Mutating an antibody Fv against an ArsR/SmtB family transcription factor

The target is an ArsR/SmtB family transcription factor from Candidatus Mycobacterium methanotrophicum.

Target sequence: MVFGALANPTRRDILDMLLGGERTVVALAERFDMARANVSEHLKVLRDCGLVAEDKHGRFRYYRVNLGPLQEISAWLTPHERYWRGRLTALGEVLDNISEQKETPS

Starting antibody: VH: EVQLLESGPELVRLGASVKVSCKASGYTLTNSDMYWVKQSHGKSLEWIGYIDTDDGDTSYNQKFKGKATLTVDKSSSTAFMHLNSLTSEDSAVYYCARTPYEDKPEQDEYYWGQGTSVTVSS VL: DIVMTQAAPSVPVTPGESVSISCRSSKSLGPIFGLTYLYWFLQRPGQSPQLLIYRVSKRLSGVPDRFSGSGSGTAFTLRISKVEAEDVGVYYCMQETGGSATFGGGTKLDVK

Modelled complex:
Amino acid sequence: MVFGALANPTRRDILDMLLGGERTVVALAERFDMARANVSEHLKVLRDCGLVAEDKHGRFRYYRVNLGPLQEISAWLTPHERYWRGRLTALGEVLDNISEQKETPS
Amino acid sequence: EVQLLESGPELVRLGASVKVSCKASGYTLTNSDMYWVKQSHGKSLEWIGYIDTDDGDTSYNQKFKGKATLTVDKSSSTAFMHLNSLTSEDSAVYYCARTPYEDKPEQDEYYWGQGTSVTVSS
Amino acid sequence: DIVMTQAAPSVPVTPGESVSISCRSSKSLGPIFGLTYLYWFLQRPGQSPQLLIYRVSKRLSGVPDRFSGSGSGTAFTLRISKVEAEDVGVYYCMQETGGSATFGGGTKLDVK
């Protein structure tokens, strides 16, 4: 699910970097000082829910953001921004707790 | 441990074809791609192309399109390069090289075969 | 499409001295996609090439500290301090940008 994927702060940071351009696993791993395997696992979660797409250029795999799912969430949230601002903070905390419980051993 | 064993030297006629093999051992072939590289005697290295060892996708240096064809046999863990319509300019040593892994497992090295000498004679 | 040039085809050196080998690209190598994929290989006489330096400056495990790489954009350098007799061979730079690879012409290190 997209909300479960976004509950993890590392995955949000990865998305923020990818909004600035496509990157390889190695580039992300060096930027965040993470093992490549951990980055690959985060990218898999993001790809499986449609937030990230993979493009191949020779032997290199580049990851980019799919804006469609994000725009759909934004369109749902924007009309009632004042009302939702407090609830979004609370929802983010709930999603972080759920994601951390599922991904704690790593 | 990681080893790329290329087929032995080839003496072939002008206009004929040759198929060079590159047998991989000590690692899972489909975890990384394979490059092929040409080195004419006393000359620099030229990249021929790559092959994705899992799905067979290829990309070639424009100079070698139509000349070289790269394939993989997963069951024997062997990559192949086929050269057609041989000329004297095709006489060279040909290397296979295993590329770095980008994401699983972490591996930053190029591993090279020992090279296959191809000599084209009239 | 990117041409890699090693202006010096050969460099003589005495053991114990230091040497620098230069490599230039016809276009900037980045950082592109967050990284610069520039490599240095050594080919000793009668052997296959072997990797020394990857991503401009990172030394492969097992490569002696006397080897170091540097550079950015279009200009890159391999430095070898305290050259040893076993360092003889041809040094090639290579780039990988956009899924293709290009080698420099090679620089022979002639250790006397």
């Amino acid at each position: 699910m997209v909300f479960g994927a976004l509950a993890n702060p590392t995955r949000r940071d990865i998305l923020d970097m990818l909004l600035g351009g496509e990157r390889t696993v190695v580039a992300l791993a060096e930027r965040f000082d993470m093992a490549r395997a951990n980055v690959s696992e985060h990218l898999k979660v993001l790809r499986d829910c449609g937030l990230v797409a993979e493009d191949k250029h020779g032997r290199f795999r580049y990851y980019r953001v799919n804006l469609g799912p994000l725009q759909e969430i934004s369109a749902w949230l924007t009309p009632h921004e004042r009302y939702w601002r407090g609830r979004l903070t609370a929802l983010g905390e709930v999603l972080d707790n759920i994601s951390e419980q599922k991904e704690t051993p790593s | 441990e990681v080893q790329l064993l290329e087929s032995g030297p080839e003496l072939v006629r002008l206009g004929a074809s040759v198929k060079v093999s590159c047998k991989a051992s000590g690692y899972t072939l489909t975890n990384s791609d394979m490059y092929w590289v040409k080195q004419s005697h006393g000359k620099s290295l030229e990249w021929i192309g790559y092959i994705d060892t899992d799905d067979g996708d290829t990309s070639y240096n424009q100079k070698f399109k139509g000349k070289a064809t790269l394939t993989v046999d997963k069951s024997s863990s062997t990559a192949f390069m086929h050269l057609n319509s041989l000329t004297s300019e095709d006489s060279a040593v040909y290397y296979c090289a295993r590329t770095p892994y980008e994401d699983k497992p972490e591996q930053d090295e190029y591993y090279w075969g020992q090279g296959t000498s191809v000599t084209v004679s009239s | 499409d990117i041409v890699m040039t090693q202006a010096a085809p050969s460099v003589p050196v005495t053991p114990g001295e230091s040497v620098s080998i230069s490599c230039r690209s016809s276009k900037s190598l980045g950082p592109i996609f967050g990284l610069t994929y520039l490599y240095w290989f050594l080919q000793r006489p009668g052997q296959s090439p072997q990797l020394l330096i990857y991503r401009v400056s990172k030394r492969l495990s097992g490569v002696p500290d006397r080897f170091s790489g540097s550079g950015s954009g279009t200009a890159f350098t391999l430095r070898i301090s305290k050259v040893e007799a076993e360092d003889v061979g041809v040094y090639y730079c290579m780039q990988e940008t956009g899924g293709s690879a290009t080698f420099g012409g090679g620089t022979k290190l002639d250790v006397k």

The site spans helical residues V25 to A27, E30, R36 and S40, and a strand-loop-strand stretch from K56 to Y62. Acidic antibody residues face the target's K56, R59 and R36, while light-chain CDR-L1 covers V26, A27 and F60. Numbering is sequential along each chain. Structures and the effects of mutations are all inferred by computation, not measured.

The first round, light-chain E96D in CDR-L3, appears to improve predicted binding. The shorter acid keeps the salt bridge to target R59 but leaves F60. Heavy-chain Y110 gains a hydrogen bond to R59 and D33 a salt bridge to target K56, while heavy-chain P100 loses its backbone bond to R59. The benefit may come from this rearrangement. This becomes the working design.

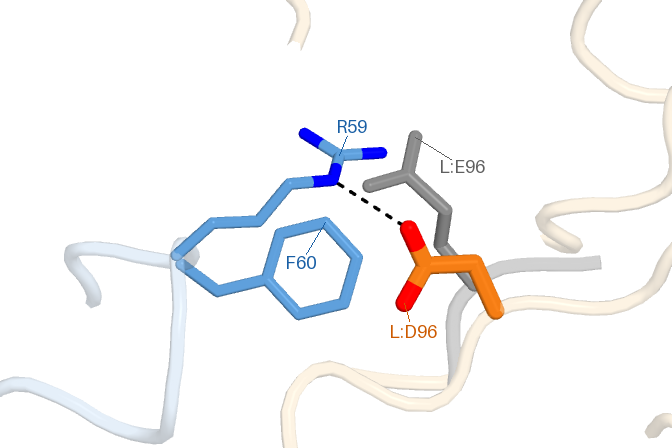
Light-chain E96D beside target R59 and F60, with the old side chain gray, the new one orange and target residues blue. Dashes in these pictures mark polar contacts in a single prediction; the text goes by what most predictions agree on, which may be fewer bonds.

Versus the working design, heavy-chain K104E in CDR-H3 is predicted to bind worse. Neither residue holds a steady contact with the target, so the contacts leave the loss unexplained.

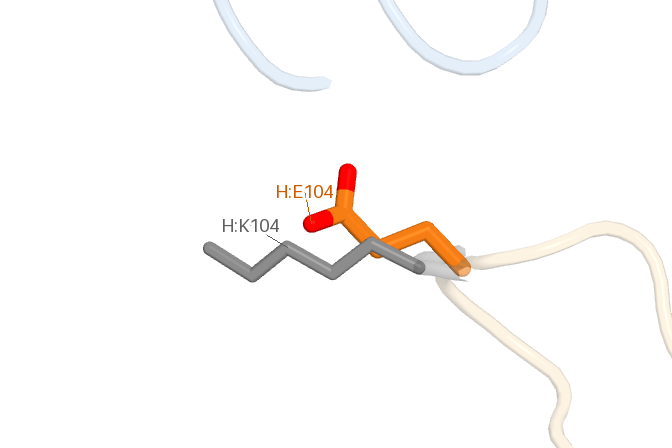
Heavy-chain K104E, with no target residue near enough to draw.

With light-chain L35K, the modelled complex is likely much looser. This CDR-L1 leucine rests against target V26 and A27, and the variant cannot be placed reliably. A charged side chain probably suits that nonpolar patch poorly.

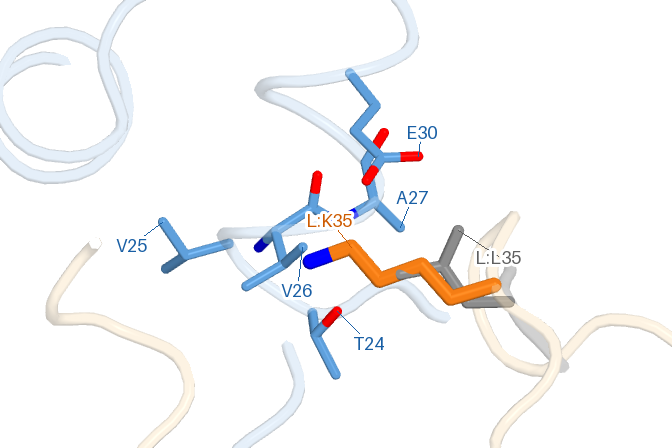
Light-chain L35K, laid onto the earlier pose, near target V26, A27 and E30.

Heavy-chain Y35V with light-chain G98D makes the predicted interaction much weaker. The CDR-H1 tyrosine grazes target R59, and the CDR-L3 glycine lies lightly along H57 to F60. No dependable pose emerges. A side chain at 98 may crowd the target loop, but either mutation could be responsible.

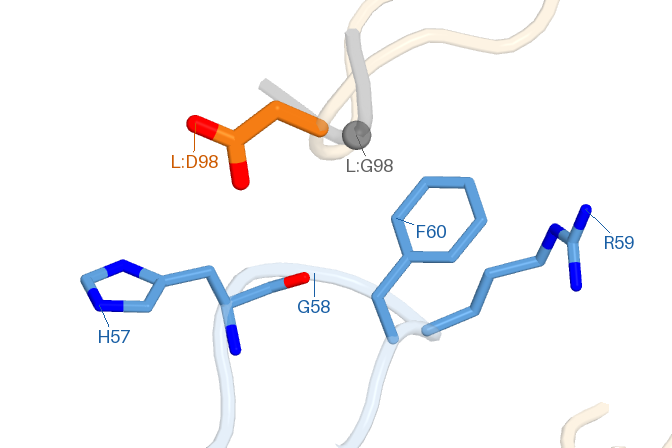
Light-chain G98D near target H57 to F60.

Heavy-chain Y35E alone appears to impair predicted binding. The glutamate turns a glancing contact with target R59 into a salt bridge, but heavy-chain D33 and P100 stop packing against R59, and D33 loses its bridge to K56. Another acid at an already paired arginine may disturb more than it adds.

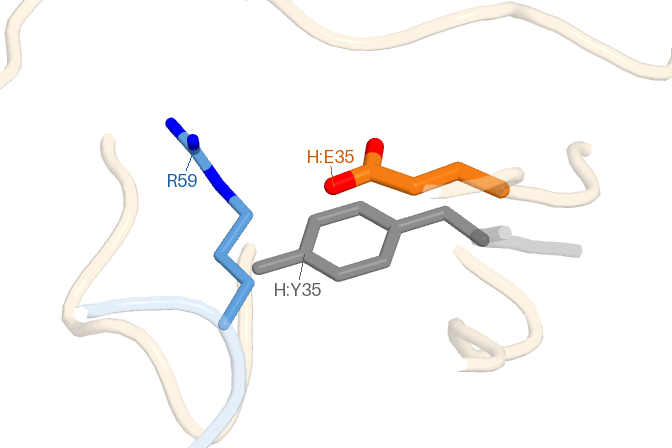
Heavy-chain Y35E beside target R59.

Light-chain T97S with G98E is predicted to bind far worse than the working design. T97 makes a backbone hydrogen bond to target H57, with G98 skimming the same loop, and the variant has no trustworthy pose. Serine keeps the backbone groups, so the added bulk and charge at 98 is the likelier culprit, though it is not isolated.

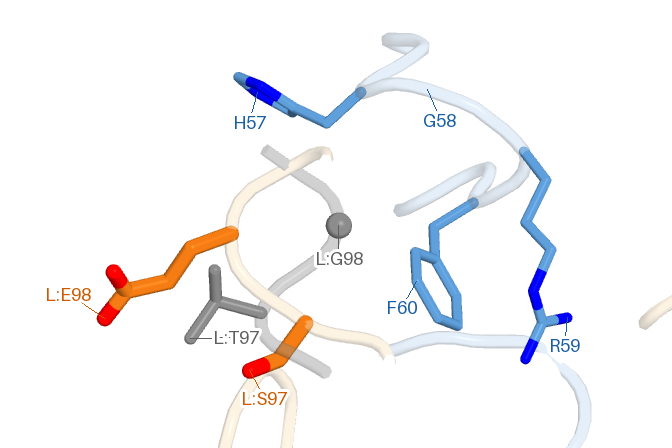
Light-chain T97S and G98E near target H57 to F60.

The complex bearing heavy-chain D52W is expected to be much looser. The CDR-H2 aspartate forms a salt bridge with target K56, which the bulky, neutral tryptophan cannot replace. That plausibly explains why no convincing arrangement is found.

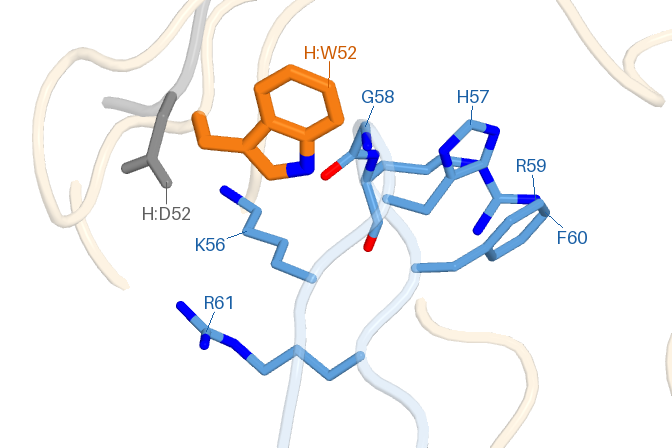
Heavy-chain D52W, laid onto the earlier pose, near target K56 to R61.

Heavy-chain E102W and D103S with light-chain I32W and Y37I make the modelled interaction much weaker. In CDR-H3, E102 bridges to target R59 and contacts V26 and R36, while D103 lies against V25. In CDR-L1, Y37 leans on target F60 and I32 brushes it. The variant has no reliable placement, and the damage cannot be assigned to one mutation.

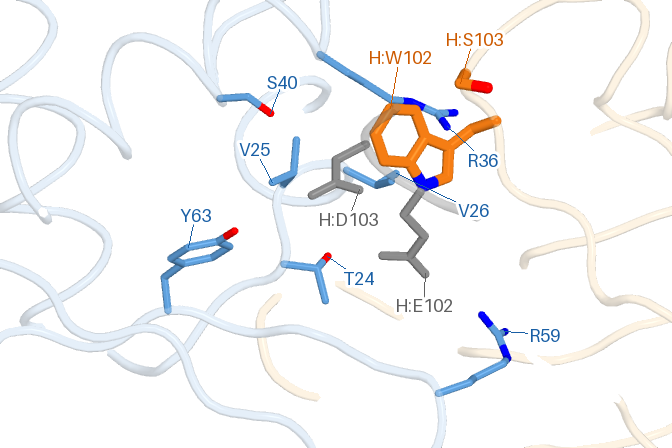
Heavy-chain E102W and D103S, laid onto the earlier pose, near target V25, V26, R36 and R59.

Light-chain L35I appears to impair predicted binding severely. Isoleucine still covers target V26 and A27 and also reaches E30, but nearby light-chain F33 loses its backbone hydrogen bond with T24 and its packing against T24 and H57. Branching close to the backbone may displace CDR-L1. Taken with L35K, this suggests the position needs leucine's shape as well as its nonpolar character.

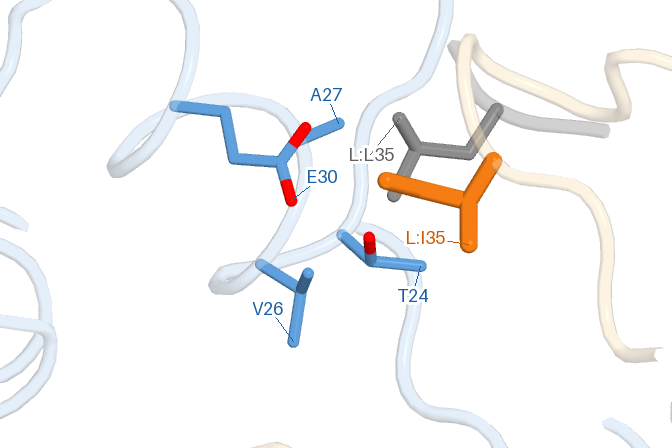
Light-chain L35I near target T24, V26, A27 and E30.

Versus the working design, heavy-chain Y35Q with light-chain G98H is computed to bind far worse. Both original residues sit lightly against the target loop carrying R59, and the variant settles into no clear pose. Crowding at 98 would again fit, but so would losing the tyrosine.

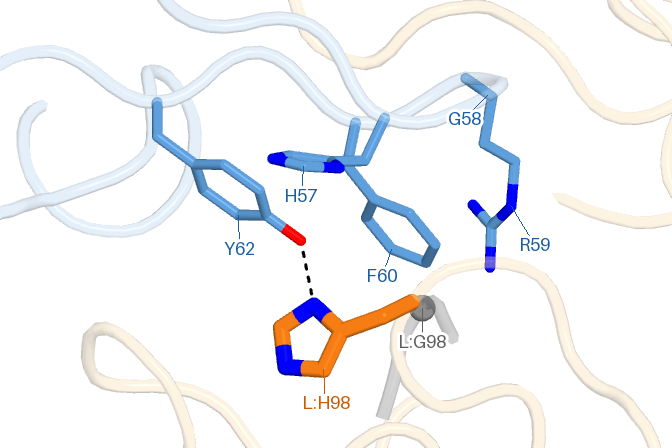
Light-chain G98H near target H57 to F60 and Y62.

With heavy-chain E106S and light-chain F33Y, the predicted complex is likely much looser. E106 lies along target R36. F33 nestles among target E22, R23, T24, H57, F60 and Y62, where an extra hydroxyl may not fit. With an uncertain pose and an acid removed too, the cause stays open.

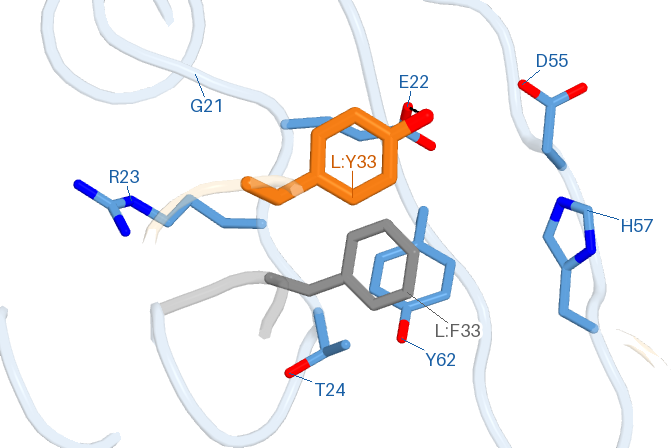
Light-chain F33Y near target E22 to T24, H57 and Y62.

Heavy-chain Y110F with light-chain D96E makes the predicted interaction weaker. Phenylalanine lacks the hydroxyl that bonds to target R59. The restored glutamate keeps the R59 salt bridge and regains F60, but heavy-chain E102 loses its own bridge to R59 and D33 its bridge to K56. The reshuffling around R59 may be the cost. The working design still carries only light-chain E96D.

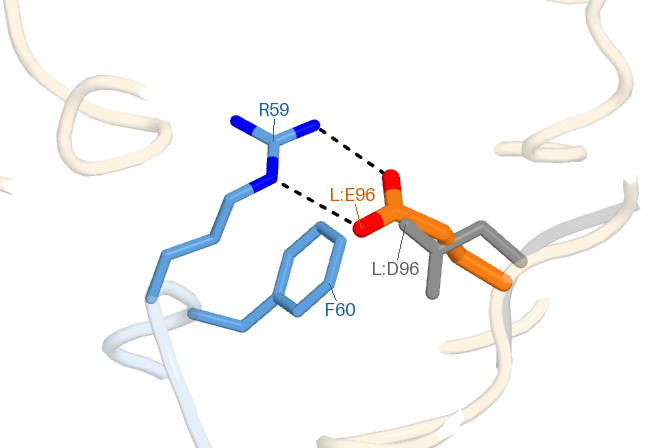
Light-chain D96E beside target R59 and F60.

Heavy-chain Q107D with Y110F appears to improve predicted binding. CDR-H3 position 107 only skirts target R36 before and after, though an acid may suit that positive neighbourhood. Position 110 again loses its hydrogen bond to R59, but heavy-chain Y35 now supplies one, and D55 replaces D33 in bridging to target K56. Neither mutation is tested alone, and both enter the working design.

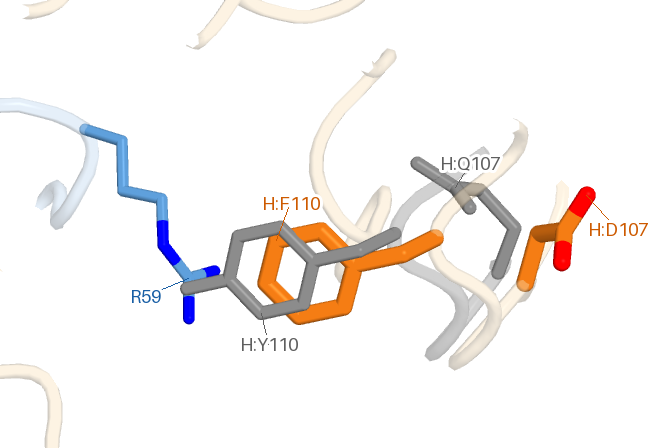
Heavy-chain Q107D and Y110F, with target R59.

Heavy-chain D55H and K104E with light-chain D96E and G99D are predicted to bind better than the working design. Heavy-chain H55 gives up the bridge to target K56, which heavy-chain D33 and Y50 now engage. E104 lies against target A37 and hydrogen-bonds to its backbone. Light-chain E96 contacts both R59 and F60, while D99 remains at the fringe of H57 and G58. K104E and D96E both featured in earlier losses, so their effects may depend on their surroundings, or the other mutations may outweigh them. All four are kept.

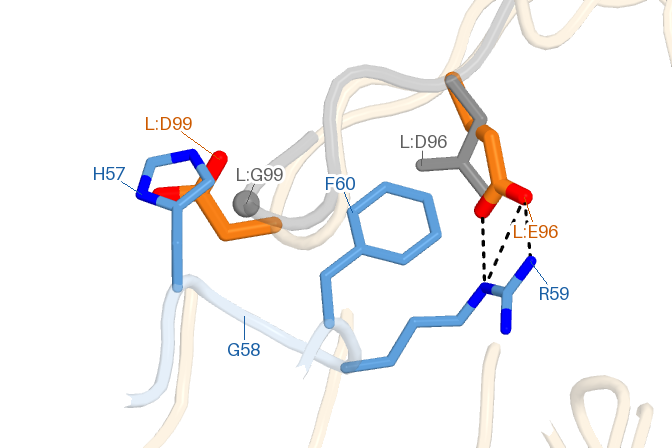
Light-chain D96E and G99D near target H57 to F60.

The complex bearing heavy-chain T99Q and Y101Q with light-chain T97L and G98Q is expected to be much looser. The heavy-chain positions keep their contact with target R59 and slight touch on R36, respectively. Light-chain 97 and 98, however, lose their backbone hydrogen bonds to H57 and R59, although Q98 rests against H57. Heavy-chain Y50 also lets go of K56 and R59. The larger side chains may push CDR-L3 off the target loop.

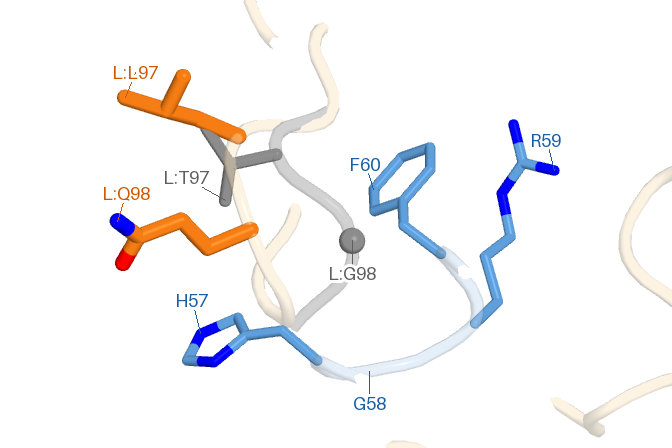
Light-chain T97L and G98Q near target H57 to F60.

Light-chain R55F with G98K makes the modelled interaction weaker. In CDR-L2, F55 meets target V26 and removes a like-charge approach to R36, but sacrifices the salt bridge to E30. K98 bridges to target E22 at the expense of the backbone bond with R59, and CDR-H3 loses contacts with F60, A37 and R36. The new contacts apparently do not repay the old, and the working design stands.

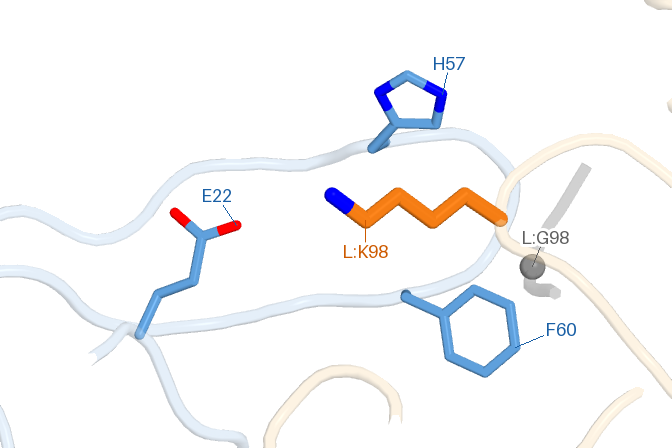
Light-chain G98K near target E22, H57 and F60, with the old binder laid onto the new pose.

The best design carries heavy-chain D55H, K104E, Q107D and Y110F and light-chain G99D, with light-chain 96 back at glutamate. It is predicted to bind far better than the start, and its modelled interface is moderately confident.

Final antibody: VH: EVQLLESGPELVRLGASVKVSCKASGYTLTNSDMYWVKQSHGKSLEWIGYIDTDHGDTSYNQKFKGKATLTVDKSSSTAFMHLNSLTSEDSAVYYCARTPYEDEPEDDEFYWGQGTSVTVSS VL: DIVMTQAAPSVPVTPGESVSISCRSSKSLGPIFGLTYLYWFLQRPGQSPQLLIYRVSKRLSGVPDRFSGSGSGTAFTLRISKVEAEDVGVYYCMQETGDSATFGGGTKLDVK

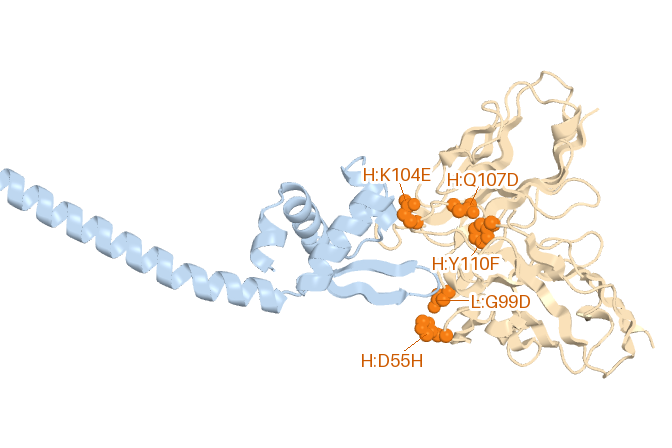
The final complex, with the target pale blue, the antibody pale orange and side chains that differ from the start as orange spheres.

Against this target, the predictions favor acids facing its basic residues: heavy-chain D33 and D52 at K56, heavy-chain E102 and an acid at light-chain 96 at R59, and an acidic CDR-H3 near R36. They favor leucine at light-chain 35 over target V26 and A27, and the best design retains light-chain F33 between target T24 and Y62, I32 and Y37 at F60, and R55 and K58 opposite E30. Glycine seems best at light-chain 98, where the backbone meets target R59, although every replacement comes with other mutations. The predictions argue against lysine or isoleucine at light-chain 35, tryptophan at heavy-chain 52, and a further acid at heavy-chain 35, whose new salt bridge comes at the expense of existing contacts.